The target was a MarR family winged helix-turn-helix transcriptional regulator from Clostridia: MWEPDEQLLWVLKKLNMDAELLMNRVYEDMGLTAAQGAVLLFILEYPDGTLCSTNIHRILGVARPTVSGLLKRLREKGYIEFRPGPKDDRQKIILVTPRARLLKEALDLRMLEMEHRVLNGITPRDEQTLRSCFRQMDRNLRACRNIYG

The starting design was a 74-residue minibinder: MSRLEEAREVFEELRREFLEEFRRRAREAGEDEEAIARNTRRVGESLDYLFEMLEEGRISVERFYRRFERFLSR

Backbone model:
Amino acid sequence: MWEPDEQLLWVLKKLNMDAELLMNRVYEDMGLTAAQGAVLLFILEYPDGTLCSTNIHRILGVARPTVSGLLKRLREKGYIEFRPGPKDDRQKIILVTPRARLLKEALDLRMLEMEHRVLNGITPRDEQTLRSCFRQMDRNLRACRNIYG
Amino acid sequence: MSRLEEAREVFEELRREFLEEFRRRAREAGEDEEAIARNTRRVGESLDYLFEMLEEGRISVERFYRRFERFLSR
Repeated sequence: MWEPDEQLLWVLKKLNMDAELLMNRVYEDMGLTAAQGAVLLFILEYPDGTLCSTNIHRILGVARPTVSGLLKRLREKGYIEFRPGPKDDRQKIILVTPRARLLKEALDLRMLEMEHRVLNGITPRDEQTLRSCFRQMDRNLRACRNIYG
Repeated sequence: MSRLEEAREVFEELRREFLEEFRRRAREAGEDEEAIARNTRRVGESLDYLFEMLEEGRISVERFYRRFERFLSR
């Protein structure tokens, strides 16, 4: 439990850690490790065929061998397929399967359920204020990243 | 019939349709029957929470029904 006057960025970090643990249980219920689930959800946010073996690790900020292993596991489970790249057949184009899209529907519903449970005791008015504050924080964080990146 | 009873009846019909379509797509995707049953049950539980959110005013009627329309319209 954090103190009421604790710095907000530390509170956000602690909340994120706890939320990740809760999300891991959701992934486990679907037969995925946390890493597999996170990568699959990331892939599903992109149009089919726009991600490949050479760009996904850079975008995710994860080491190439780690991503390669996770992609292999996702393919073995029937969630993605590989297609050879047009200029280099060692470059694997990532395609999602109907099985992955159906899993996404189930995951989205579980995430809404989880959100409802986490927001218990927060009024709709306070929820709206919270969302507005998060949007402003997101803009400020992007500005900071552009300064340093 | 009251507004609550009407909303419940509409939800139960949409819930049934959603789960039938979910099972159908899972079979087409090659899922085994044990996984289909487990995942369908969990999706059903999540849909029940979504309706609870609607009853508590935490999700709009429009957002609630749009989720079913999006899934069922292919």

The site was mostly helical. The binder's three helices lay against the target's Leu102, Ala106, Leu109 and Leu112, with charged target residues such as Asp29, Arg99, Arg110 and Glu113 nearby. All structures and binding effects described here were computed, not measured.

The first step put leucine in place of Glu31, lysine in place of Arg42 and leucine in place of Tyr49, which together were predicted to hinder binding. Leu31 touched the target's Arg99 but could not keep the salt bridge, and Leu49 no longer reached its Arg117. Lys42 traded a hydrogen bond to the target's Asp29 backbone for a salt bridge with that residue. No single substitution could be blamed, and all were dropped.

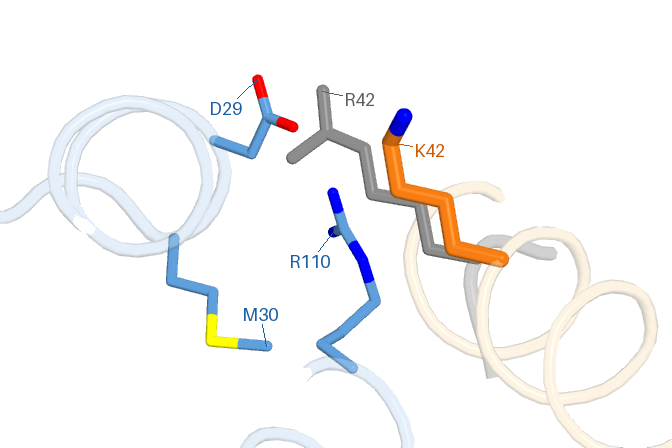
Lysine in place of Arg42, with the old side chain gray, the new one orange and the target's Asp29, Met30 and Arg110 blue. The close-ups each come from a single predicted structure, whose polar contacts are dashed; the text goes by what most predictions agree on, which may be fewer bonds.

With isoleucine in place of Phe22, the predicted binding outlook was strongly negative. The ring had rested on the target's Leu102 and Ala106 from helix 1, and the variant could not be placed reliably. A shorter, branched side chain probably could not cover that patch.

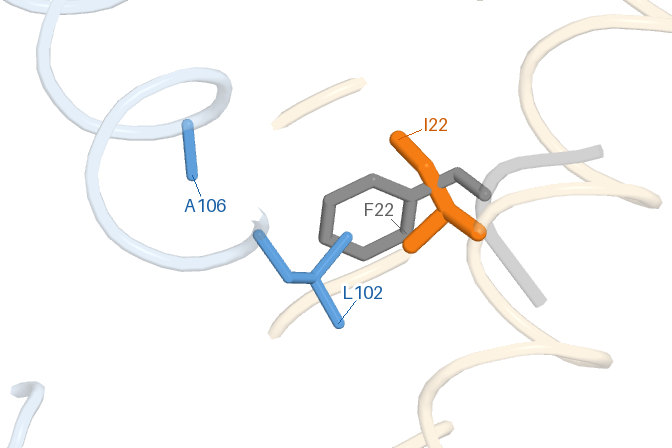
Isoleucine in place of Phe22, with the target's Leu102 and Ala106.

Relative to the starting design, leucine in place of Phe18 was predicted to weaken the association. Phe18, one turn away, had lain against the target's Leu109, and again no dependable binding arrangement emerged. Hydrophobicity alone seemed insufficient without the ring's size or shape.

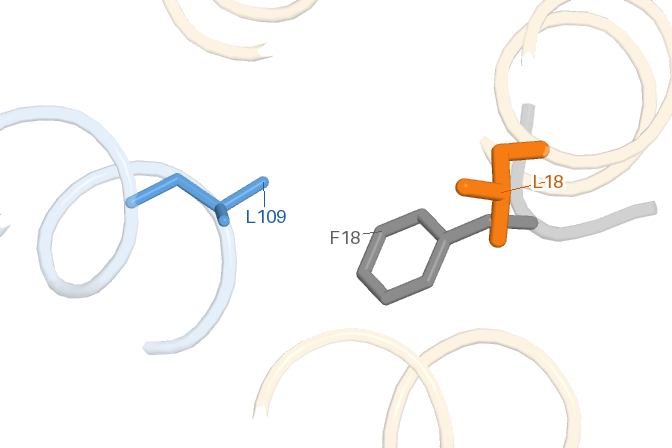
Leucine in place of Phe18, with the target's Leu109.

Phenylalanine in place of Glu31 was predicted to help binding. This loop residue gave up its salt bridge but lay against both Arg99 and Tyr79 of the target, while the binder's Gly30 backbone gained a hydrogen bond to Arg99. Aromatic rings suit arginine and tyrosine neighbors, and the broader contact may have outweighed the lost charge pair, although hydrogen bonds also shifted elsewhere. Phe31 was carried forward.

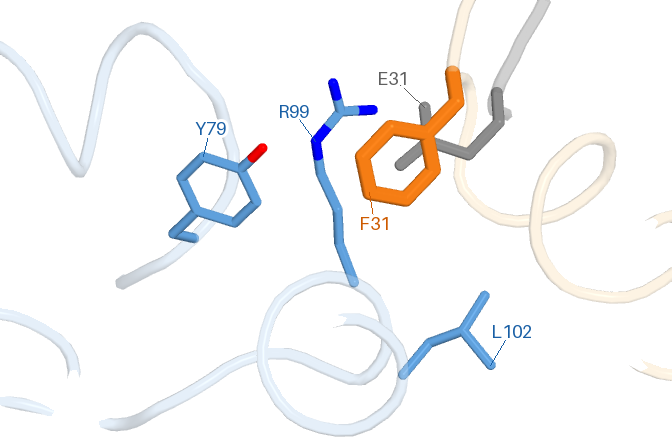
Phenylalanine in place of Glu31, with the target's Tyr79, Arg99 and Leu102.

For phenylalanine in place of Asn39, the computed outlook was positive. The asparagine, on helix 2, had only grazed the target's Asp29 and Met30, whereas the ring settled against Met30 and Leu103. It presumably covered nonpolar surface that the small amide had left unused, and it was kept.

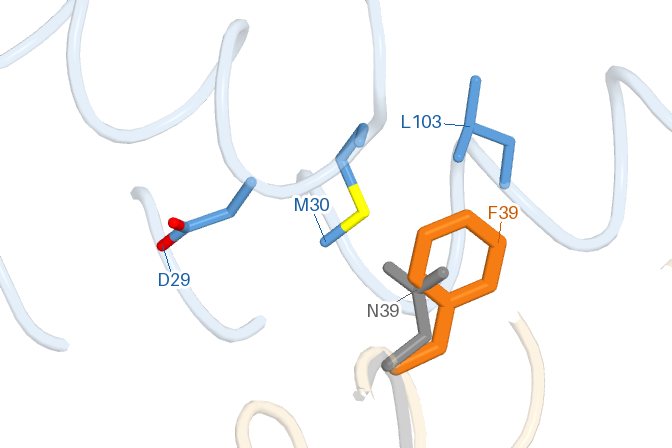
Phenylalanine in place of Asn39, with the target's Asp29, Met30 and Leu103.

Against the best design so far, leucine in place of Ala29 left the predicted association about the same. It extended the contact from the target's Arg99 to Pro98 and Leu102 and kept the backbone hydrogen bond to Arg99. The extra contact brought no evident benefit, so alanine stayed.

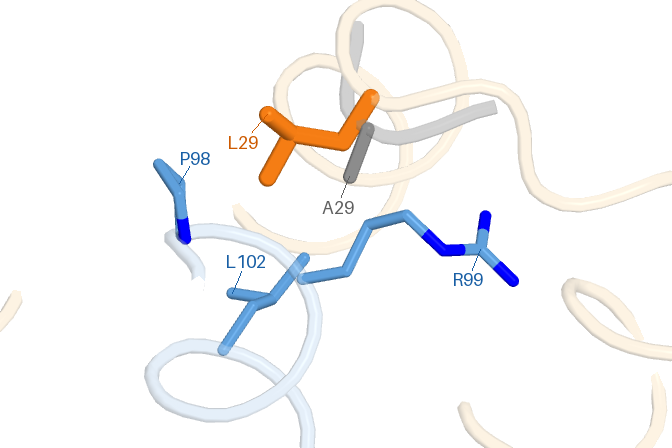
Leucine in place of Ala29, with the target's Pro98, Arg99 and Leu102.

Phenylalanine in place of Arg63, on helix 3, was expected to hinder binding. The arginine had no lasting partner on the target, and the ring reached its Leu112. However, the binder's Arg67 came off the target's Leu109 and its Ser46 lost close contact with Glu113, so the ring may have disturbed the existing fit.

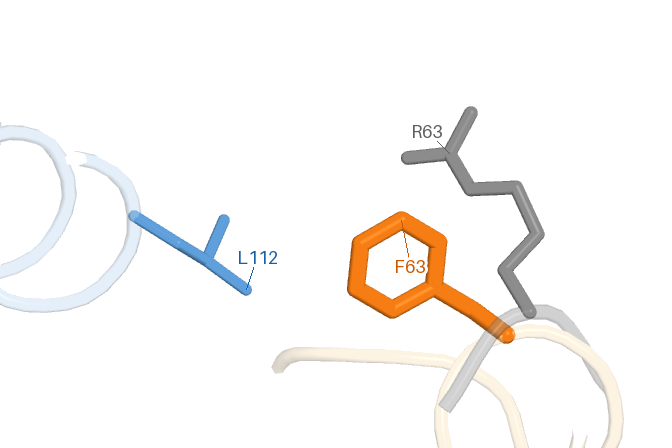
Phenylalanine in place of Arg63, with the target's Leu112.

Threonine in place of Ser46 gave a negative outlook for predicted binding. It retained the contact with the target's Leu109 and the hydrogen bond to Glu113, but fitted less closely against that glutamate. The added methyl group probably crowded a tight spot on helix 2.

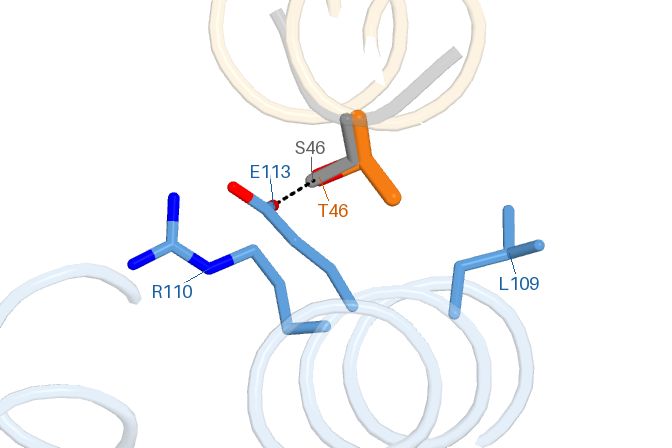
Threonine in place of Ser46, with the target's Leu109, Arg110 and Glu113.

Histidine in place of Phe31, tyrosine in place of Leu50 and lysine in place of Arg58 together greatly weakened the modelled association. His31 hydrogen-bonded to the target's Arg99 backbone but lost Tyr79, and Tyr50 spread from the target's Leu112 onto Leu109. Lys58 lost the arginine's hydrogen bonds to the target's Asn120 and His116 backbone. Either loss, or the tyrosine's bulk, could have contributed.

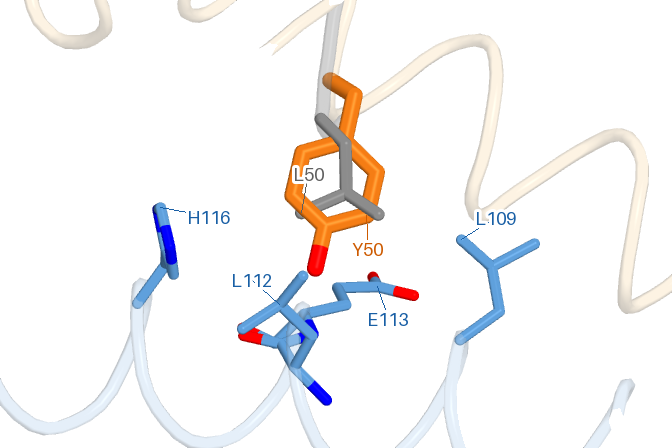
Tyrosine in place of Leu50, with the target's Leu109, Leu112, Glu113 and His116.

For this binder, valine in place of Ala29 was predicted to be roughly neutral. It added contact with the target's Pro98 but lacked the backbone hydrogen bond to Arg99. As with leucine, the position seemed to tolerate extra bulk without rewarding it, and alanine remained.

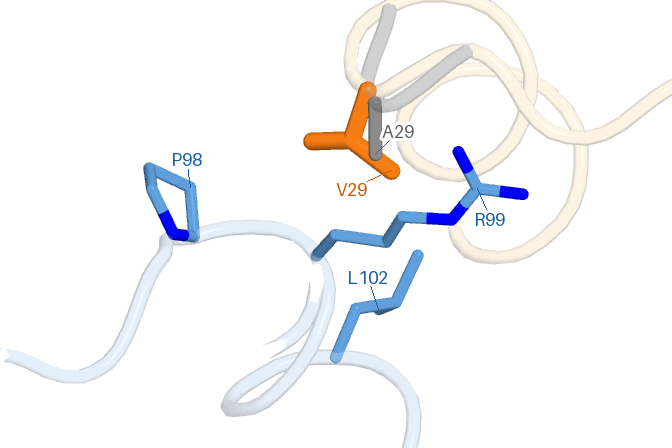
Valine in place of Ala29, with the target's Pro98, Arg99 and Leu102.

With leucine in place of Arg25, tyrosine in place of Gly30 and tryptophan in place of Tyr49, the computed outlook was strongly negative. Leu25 still met the target's Leu102, and Tyr30 kept its backbone hydrogen bond to Arg99. Trp49 exchanged the target's Arg117 for His116, while the neighboring Leu50 came off the target's Leu112. The indole may have unsettled helix 2, but losing a flexible loop glycine could also have mattered.

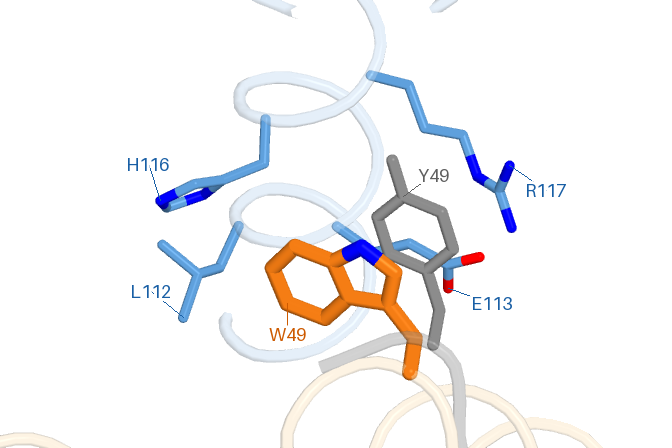
Tryptophan in place of Tyr49, with the target's Leu112, Glu113, His116 and Arg117.

Compared with the best design so far, leucine in place of Arg42 hardly altered the predicted association. The arginine had formed a salt bridge with the target's Asp29 but sat near the like-charged Arg110. Leucine touched both, and Met30 too, so relief from repulsion and added packing may have offset the lost bridge. Arginine was retained.

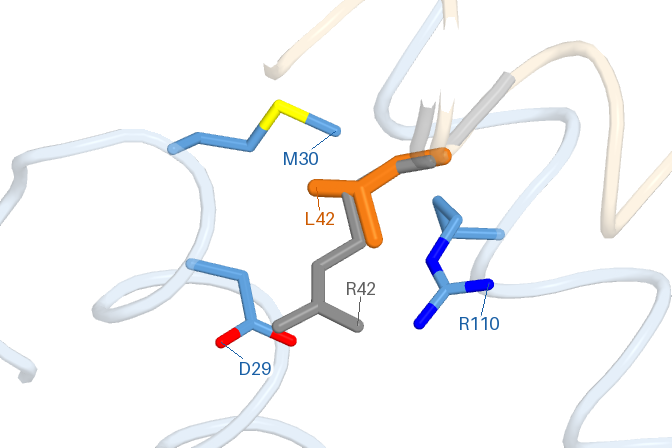
Leucine in place of Arg42, with the target's Asp29, Met30 and Arg110.

Alanine in place of Ser46 was also computed to be about neutral, and was not adopted. It gave up the hydrogen bond to the target's Glu113 yet nestled against Leu109, Arg110 and Glu113. Taken with the threonine result, this suggested that small size mattered more than the hydroxyl.

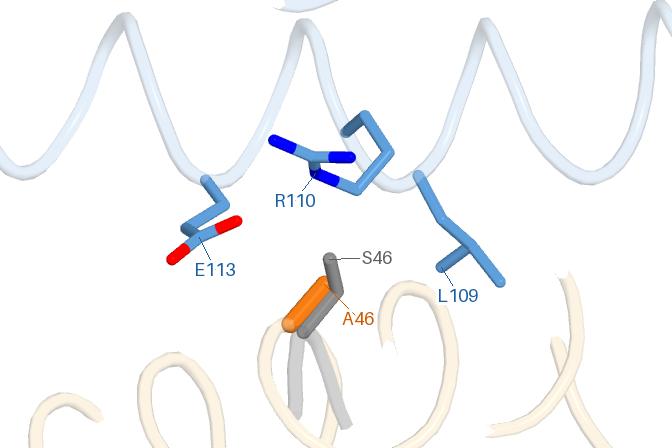
Alanine in place of Ser46, with the target's Leu109, Arg110 and Glu113.

For tryptophan in place of Glu45, the predicted outlook was negative. The glutamate had just brushed the target's Arg110, and the indole found no stable partner, while the binder's Phe31 slipped off the target's Tyr79. Removing an acid near Arg110 may have cost something, though the contacts did not settle the cause.

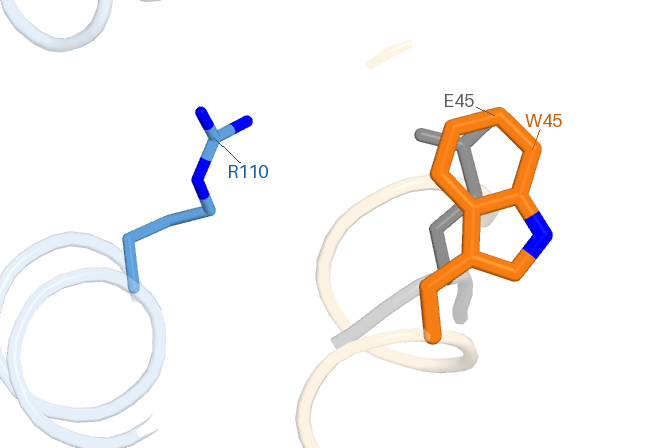
Tryptophan in place of Glu45, with the target's Arg110.

Valine in place of Ala29, leucine in place of Phe39 and serine in place of Arg74 together strengthened the predicted association. Val29 reached the target's Pro98, this time keeping the backbone hydrogen bond to Arg99. Leu39 held the target's Met30 and Leu103, and the binder's Phe31 now reached Leu103 too, perhaps because the smaller neighbor left room. Ser74, at the C-terminus, gave up a salt bridge with the target's Glu105. Valine alone had been neutral, and the gain could not be assigned to one substitution. All three were carried forward.

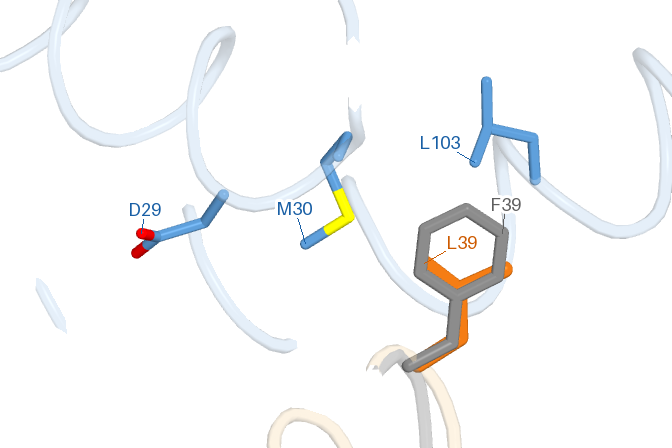
Leucine in place of Phe39, with the target's Asp29, Met30 and Leu103.

Serine in place of Arg25, asparagine in place of Ser46 and asparagine in place of Phe71 were together predicted to hinder binding severely. Ser25 still touched the target's Leu102, and Asn46 kept the hydrogen bond to Glu113 while bringing more bulk to a seemingly tight position. Asn71 lost the ring's contact with the target's Leu102 and scarcely reached Glu105. Lost nonpolar cover and crowding were both plausible causes.

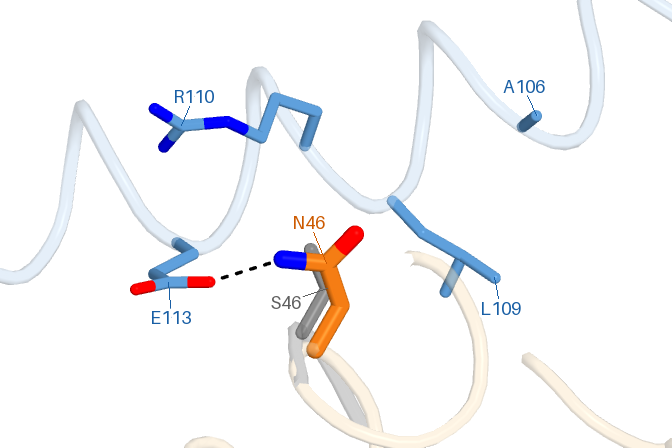
Asparagine in place of Ser46, with the target's Ala106, Leu109, Arg110 and Glu113.

The best design overall carried Val29, Phe31, Leu39 and Ser74. It was predicted to bind far better than the start, with a confidently modelled interface: MSRLEEAREVFEELRREFLEEFRRRAREVGFDEEAIARLTRRVGESLDYLFEMLEEGRISVERFYRRFERFLSS

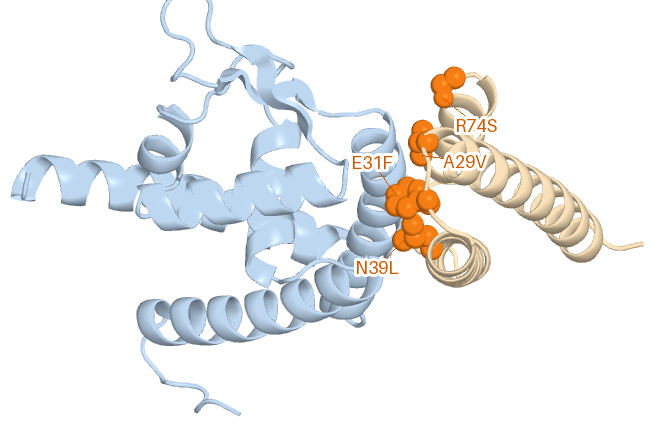
The final complex, with the target pale blue, the binder pale orange and the side chains that differ from the start as orange spheres.

The predictions favored nonpolar cover over the target's Leu102, Ala106, Leu109 and Leu112. Phenylalanine at binder positions 18 and 22 was preferred to the aliphatic replacements tried, with Val43, Leu47, Leu50 and Phe71 completing that surface. The predictions also favored an aromatic ring at 31 against the target's Tyr79 and Arg99, a hydrophobic residue at 39 against its Met30 and Leu103, and a small serine or alanine at 46. Binder positions 29 and 42 were more tolerant. Arg25, Gly30, Tyr49, Leu50, Arg58 and Phe71 were changed only in unfavorable combinations, so keeping them was the cautious choice. The changes to avoid, by these predictions, were shrinking the helix 1 rings, enlarging position 46 and adding bulky aromatics at the peripheral positions 45 and 63.